# Replacements in a nanobody designed against endoribonuclease YbeY

The target is endoribonuclease YbeY from a Paceibacterota bacterium.

Target sequence: MLRPDTISIINQTKGKLPRLPFANIKDKILGKKYELSIVFLEDKEIKKINKKYRGKNKPTNVLSFSLAENSGEILLAPDVIKKEAPKFGMNIKNFTGFLIIHGMLHLLGFDHGSTMEAKEEKWKKYFHIK

Starting nanobody, numbered sequentially along the chain: QVQLQESGGGLVQAGGSLRLSCAASGNVSRIHTTGWYRQAPGKERELVASISIVDVTVYADSVKGRFTISRDNAKNTVYLQMNSLKPEDTAVYYCAARRLMKGFLDRNSAENYQYWGQGTQVTVSS

Predicted starting complex, target first:
Amino acid sequence: MLRPDTISIINQTKGKLPRLPFANIKDKILGKKYELSIVFLEDKEIKKINKKYRGKNKPTNVLSFSLAENSGEILLAPDVIKKEAPKFGMNIKNFTGFLIIHGMLHLLGFDHGSTMEAKEEKWKKYFHIK
Amino acid sequence: QVQLQESGGGLVQAGGSLRLSCAASGNVSRIHTTGWYRQAPGKERELVASISIVDVTVYADSVKGRFTISRDNAKNTVYLQMNSLKPEDTAVYYCAARRLMKGFLDRNSAENYQYWGQGTQVTVSS
């Protein structure tokens, strides 16, 4: 029996997406039944969304939205990620992977703190994200 | 399950404006994306604009700058504001909605939309 695909990845930017195991990361962190949408956006698009939902009139690297009990969406801005990655000592691919993990932990209900940081380090190690 | 009802079509002079409305009813909690497609006689149905539940939008190149899609969560309604209308915009306009898509499917493909309205005619005279 084939399992339905429960991840959607859409690139609305001109650049290429990093090669990451998006489906495997989603299945391990959120579970195979969780329906996840990932959308890569231009800076000005994510800025409008950030202002509407977070009240912040600036681009951001990631936004996470819980849509239903077992469904969510993660928005990423590759150009912000490119600019910020060196500040975290990471290349673009690894920083994107980290932000996806970070976003998924928020979808599970974790807030910033030592528990979330420990889970982030666990999943970075598991998926070989430096 | 989900019913979509279009309104706001009609006859308008070139350069004029219309606002289309798409009211959704039924089991609307599963809708992720709502969009407008149009079909002129003898032509294939084409995407005009779409908007997701988190306000991610897509526009056809032919309407960028002239058309604006928006939504009102309280009314379960999506709007298409059409400005600077041209005779080439003459078509039947259909509201369509889909649940969260699976995989790397083309979100612009009409085959990925599960719910459709009956259509509303827009006619732009020169």

All structures and binding outcomes here are computed predictions, not laboratory measurements.

## Lys102→Phe

Lys102, in the binder's CDR3 loop, rests against target Asp5. Introduced into the starting design, Lys102→Phe produces essentially no net change in predicted binding.

The ring touches target Asp5, Thr6 and Glu35, and binder Arg107 gains a hydrogen bond to target Ser8. These extra contacts bring no clear benefit, perhaps because such polar surroundings offer a hydrophobic ring little. The starting design remains the running best.

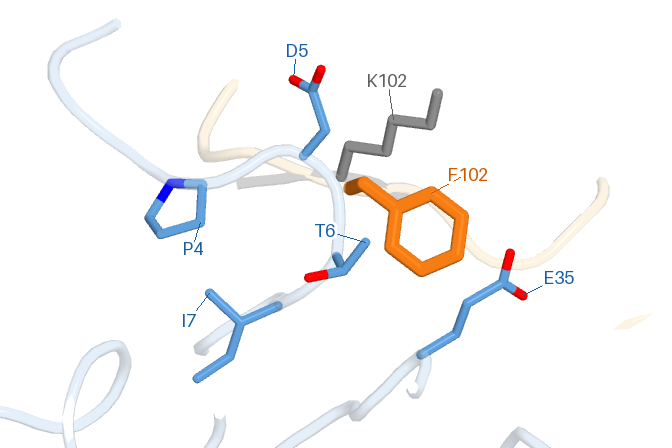
Lys102→Phe near target Asp5, Thr6 and Glu35, with the old side chain gray, the new one orange and target residues blue. In every panel, a dashed line is a polar contact in that particular model; the text counts only contacts that most of the models share.

## Val54→Met

Val54, in the binder's CDR2, sits against Phe65 on a target strand. Given Val54→Met, the mutant is expected to fall short of the running best in binding.

It cannot be placed reliably on the target, so its contacts are unknown. A long, flexible methionine may fit this spot less neatly than compact valine, which stays.

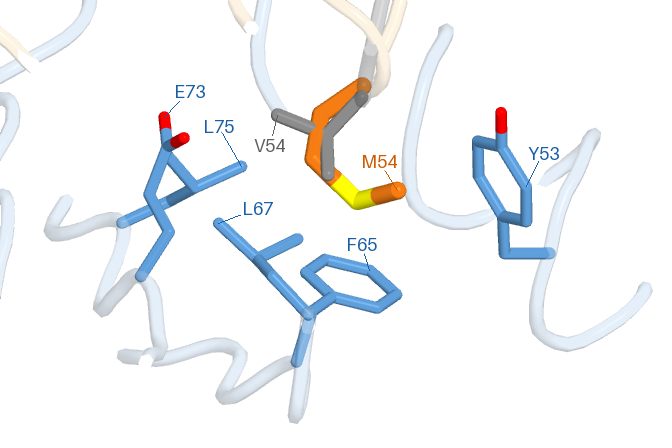
Val54→Met among target Tyr53, Phe65, Leu67, Glu73 and Leu75.

## Gly103→Ser

The backbone of binder Gly103, in CDR3, hydrogen-bonds to the backbone of target Ile7. In the Gly103→Ser mutant, predicted recognition of the target is poorer.

No dependable bound arrangement emerges. Glycine permits close approaches and backbone angles that other residues resist, and the pairing may need that freedom. Glycine is kept.

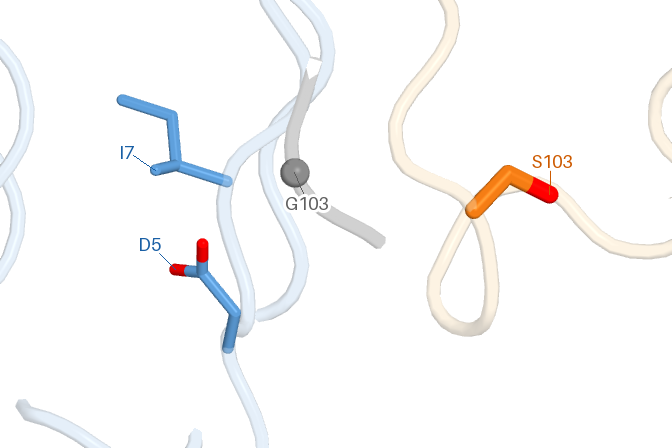
Gly103→Ser, laid onto the earlier design's pose, beside target Asp5 and Ile7.

## Leu100→Tyr

Binder Leu100, also in CDR3, leans on target Glu35. My read of the prediction for Leu100→Tyr is a probable loss in affinity.

The mutant's position on the target is uncertain. One possibility is that the rigid, polar-tipped ring cannot reproduce leucine's aliphatic fit. The replacement is dropped.

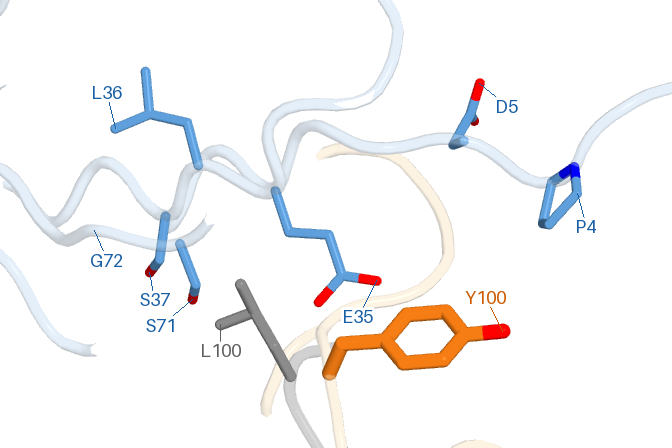
Leu100→Tyr near target Asp5, Glu35, Ser37 and Ser71.

## Val54→Ile

This replacement adds one carbon to the binder valine that meets target Phe65. With Val54→Ile, the binder is predicted to hold the target less firmly.

The complex is too uncertain for contacts to be read. Isoleucine shares valine's branching and hydrophobicity, so limited room is a plausible explanation. The running best is unchanged.

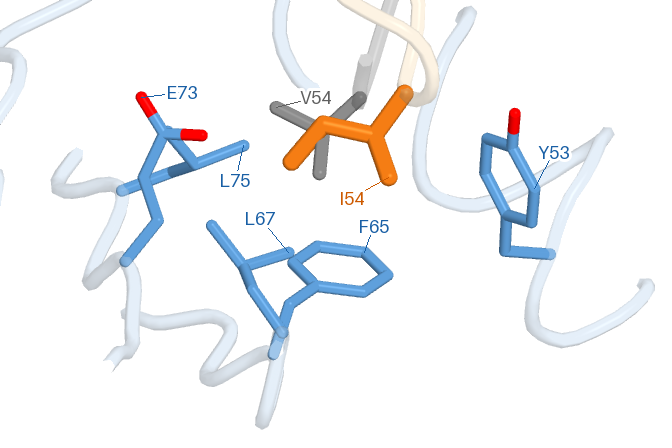
Val54→Ile with target Tyr53, Phe65, Leu67, Glu73 and Leu75.

## Gly103→Val/Asn108→Gln

In the binder's CDR3, Gly103 pairs with the backbone of target Ile7, while Asn108 has no lasting target contact. In the Gly103→Val/Asn108→Gln mutant, the modelled interaction is greatly weakened.

The binder has no trustworthy placement. The serine result casts suspicion on position 103, although a contribution from Gln108 cannot be excluded. Neither replacement is kept.

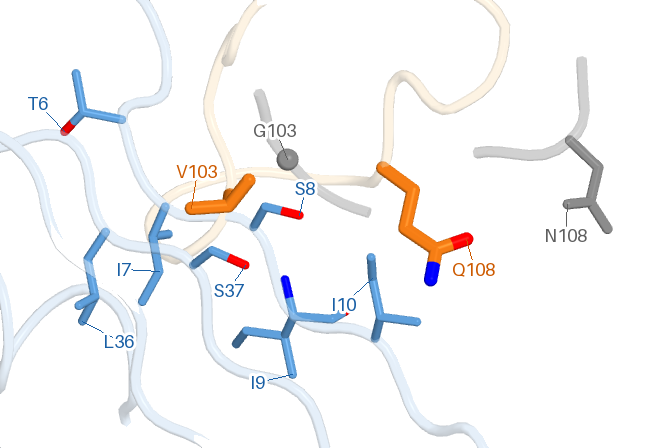
Gly103→Val/Asn108→Gln, laid onto the earlier design's pose, near target Thr6 through Ile10, Leu36 and Ser37.

## Arg99→Glu/Arg107→Pro

Both binder arginines lie in CDR3. Arg99 makes no consistent target contact, whereas Arg107 touches target Ile10 and hydrogen-bonds to target Gln12. Introduced into the running best, Arg99→Glu/Arg107→Pro produces a gain in predicted binding.

Pro107 keeps the Ile10 contact without the hydrogen bond, Glu99 finds no steady partner on the target, and binder Lys102 leaves target Asp5. The contacts do not explain the gain. Proline may stiffen the loop, or the reduced positive charge may help, but neither replacement can be credited alone. The double mutant becomes the running best.

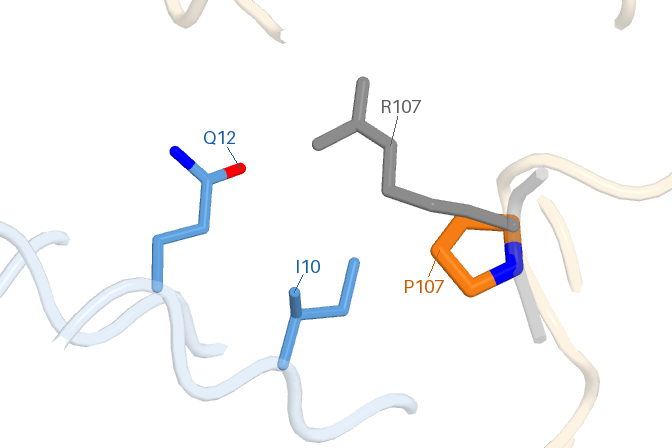
Arg107→Pro beside target Ile10 and Gln12.

## Phe104→Asn

Binder Phe104, in CDR3, lies against target Ile9. Given Phe104→Asn, the mutant is expected to surpass the running best in binding by a wide margin.

Asn104 has no persistent target contact, and binder Val54 loses a contact with target Glu73, so the interface offers no direct explanation. Asparagine is comfortable in turns and in water, and may suit the loop beside Gly103 better than a bulky ring does. It is carried forward.

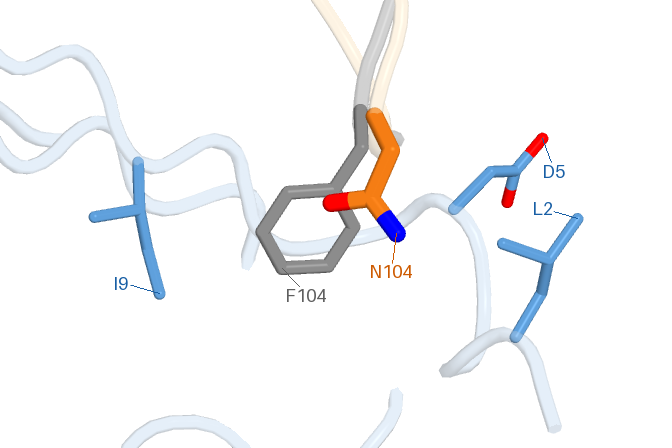
Phe104→Asn with target Leu2, Asp5 and Ile9.

## Met101→Leu

Binder Met101, in CDR3, only grazes target Ser8. In the Met101→Leu mutant, predicted recognition of the target is better.

Leu101 brushes target Ser8 and Ile10, and binder Asp55 gains packing against target Tyr53. The less flexible leucine may settle more readily beside hydrophobic Ile10, though such light contacts are thin evidence. It joins the running best.

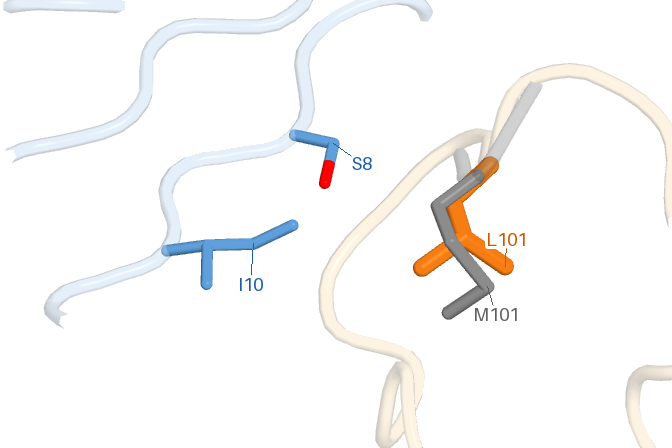
Met101→Leu next to target Ser8 and Ile10.

## Val54→Trp/Leu100→Asn

Binder Val54 contacts target Phe65, and binder Leu100 now lies against target Glu35 and Leu67. From the prediction, I read Val54→Trp/Leu100→Asn as probably a large loss in affinity.

No convincing complex emerges. Tryptophan may crowd one site while asparagine removes hydrophobic packing from the other, but their effects cannot be separated. Both are discarded.

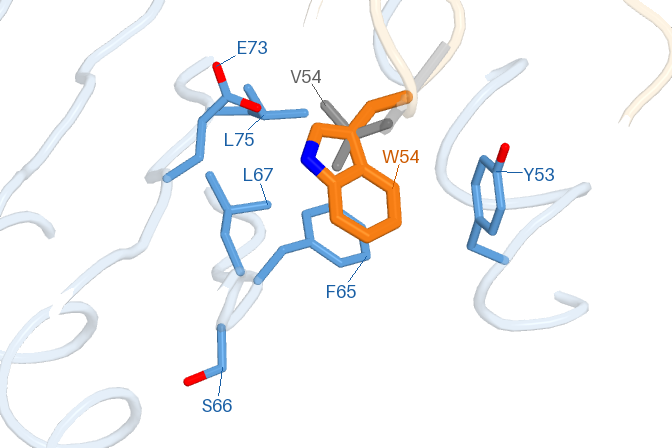
Val54→Trp among target Tyr53, Phe65, Leu67 and Leu75.

## Val54→Ala

This replacement trims the binder side chain facing target Phe65 to a methyl group. With Val54→Ala, the binder is predicted to hold the target far less firmly.

Its placement is unresolved, but alanine probably leaves hydrophobic space unfilled. Since larger residues also fare worse, the site appears to select for size and shape as well as hydrophobicity. Valine stays.

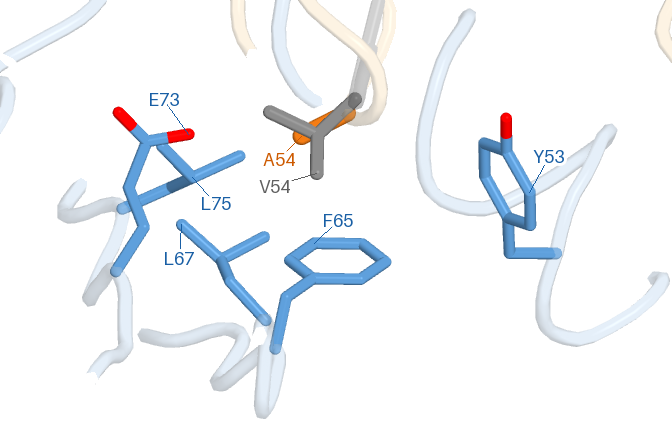
Val54→Ala near target Tyr53, Phe65, Leu67, Glu73 and Leu75.

## Val58→Phe/Gly103→Leu

Binder Val58, in CDR2, skims target Gln12, while binder Gly103 makes its backbone bond to target Ile7. In the Val58→Phe/Gly103→Leu mutant, the computed interaction is weakened.

Phe58 still only skims Gln12, whereas Leu103 loses the backbone bond and rests on target Asp5. That lost bond is the likelier cause, although neither replacement is tested alone. Neither is retained.

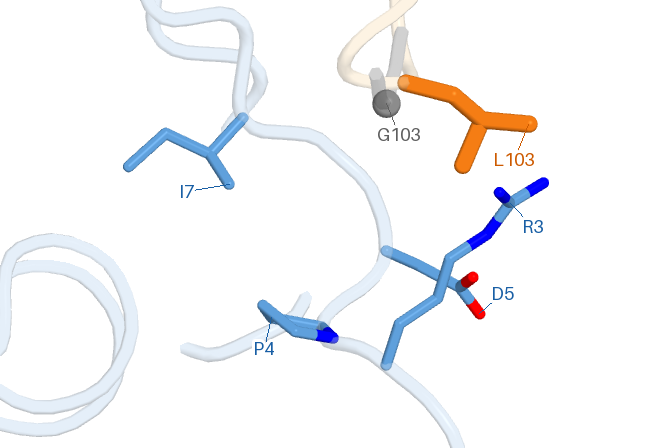
Gly103→Leu with target Arg3, Pro4, Asp5 and Ile7.

## Gly103→Pro

Here the flexible binder glycine paired with target Ile7 becomes the most constrained of the amino acids. Introduced into the running best, Gly103→Pro produces a large loss in predicted binding.

Pro103 touches target Asp5, the Ile7 bond disappears, and binder Lys102 loses the salt bridge to target Glu35 that it makes in the running best. Proline lacks a backbone NH and restricts backbone angles, so it probably disrupts a loop shape that even serine seems to disturb. Glycine remains.

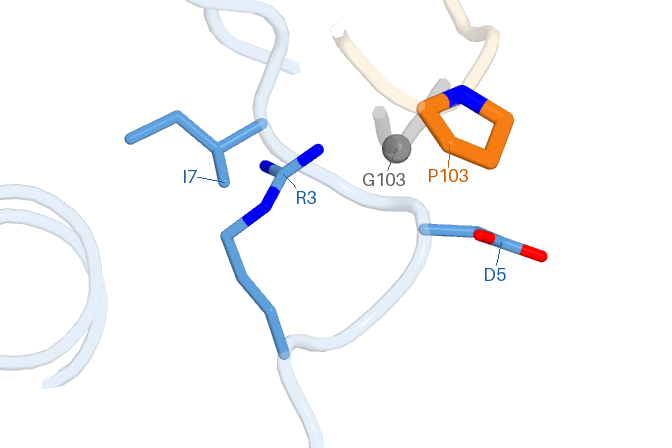
Gly103→Pro beside target Arg3, Asp5 and Ile7.

## Thr57→Tyr

Binder Thr57, in CDR2, hydrogen-bonds to target Glu45 and, through its backbone, to target Gln12. Given Thr57→Tyr, the mutant is expected to bind less well than the running best.

Tyr57 makes only glancing contact with both, and binder framework residue Arg71 loses its hydrogen bond to target Tyr53. Tyrosine also has a hydroxyl, but probably holds it too far from the backbone to stand in for threonine's. Threonine is kept.

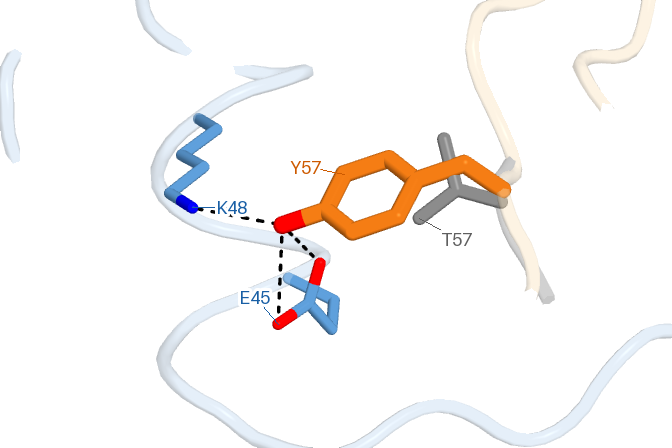
Thr57→Tyr near target Glu45 and Lys48.

## Leu100→Lys

Binder Leu100 nestles against target Glu35 and Leu67. In the Leu100→Lys mutant, modelled recognition of the target is poorer.

Lys100 still meets Leu67 and hydrogen-bonds to the backbones of target Glu35 and Gly72. Those bonds may not repay the cost of partly burying a charge and giving up leucine's fit, which tyrosine also seems unable to match. Leucine stays.

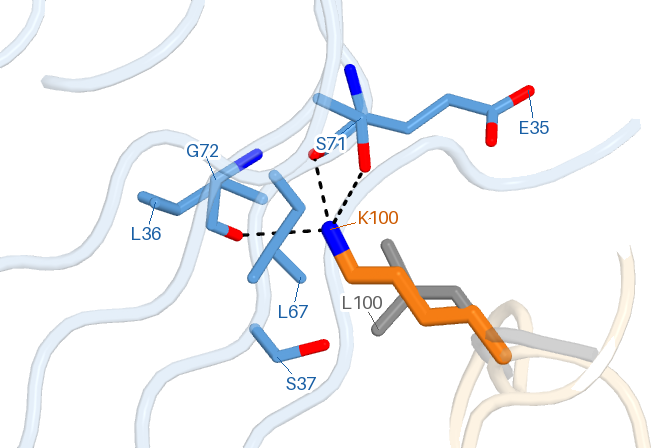
Leu100→Lys among target Glu35, Ser37, Leu67 and Gly72.

## Asp55→Ser/Thr57→Tyr

Binder Asp55, in CDR2, lies against a target helix, forming a salt bridge with its Lys52 and a hydrogen bond with its Tyr53. Binder Thr57 bonds to target Gln12 and Glu45. My read of the prediction for Asp55→Ser/Thr57→Tyr is that affinity probably drops sharply.

The bound arrangement is unreliable. The pair fares worse than Thr57→Tyr alone, suggesting a further cost from serine, which is uncharged and cannot form the salt bridge. Neither replacement is adopted.

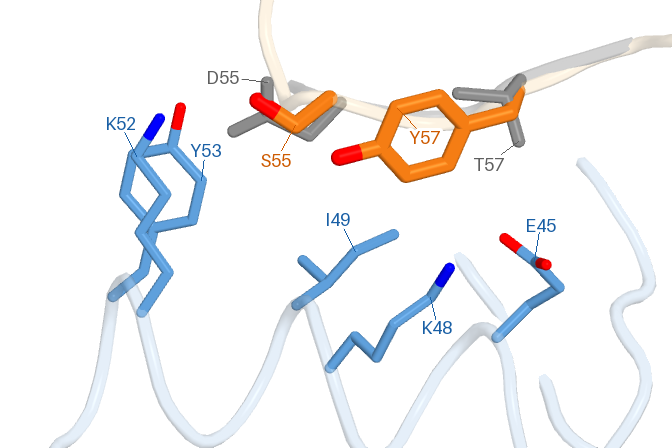
Asp55→Ser/Thr57→Tyr, laid onto the earlier design's pose, near target Glu45, Lys48, Lys52 and Tyr53.

## The final design and what YbeY wants from a binder

The overall best carries Arg99→Glu/Met101→Leu/Phe104→Asn/Arg107→Pro. It is predicted to bind far better than the start, and its interface is modelled with confidence.

Final sequence: QVQLQESGGGLVQAGGSLRLSCAASGNVSRIHTTGWYRQAPGKERELVASISIVDVTVYADSVKGRFTISRDNAKNTVYLQMNSLKPEDTAVYYCAARELLKGNLDPNSAENYQYWGQGTQVTVSS

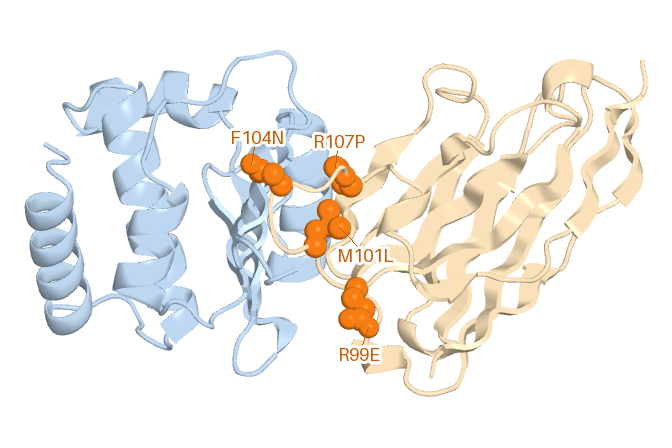
The whole final complex, with the target pale blue, the binder pale orange and side chains that differ from the start as orange spheres.

The predictions favor a CDR2 that combines compact hydrophobic residues with short polar ones. Binder position 54 does best with valine against target Phe65, position 55 with aspartate facing target Lys52 and Tyr53, and position 57 with threonine bonded to target Gln12 and Glu45. Other contacts go untested: binder Ile53 meets target Tyr53 and Leu67, binder Val56 covers target Leu41 and Leu75, and binder His32 and Arg71 hydrogen-bond to target Glu73 and Tyr53, respectively.

In the binder's CDR3, the predictions favor leucine at 100 against target Glu35 and Leu67, and glycine at 103 for backbone pairing with target Ile7. Binder Lys102 bridges to target Glu35, although phenylalanine is tolerated there in the starting design. The gains come from the surrounding loop positions: a small polar asparagine at 104, leucine at 101, and Glu99 together with Pro107.

The predictions argue against enlarging or shrinking binder Val54, adding a side chain at 103, putting tyrosine or lysine at 100, or putting tyrosine at 57, especially with the charge at 55 removed. They also caution against judging a replacement by its added contacts, since the largest predicted gain here comes with contacts lost.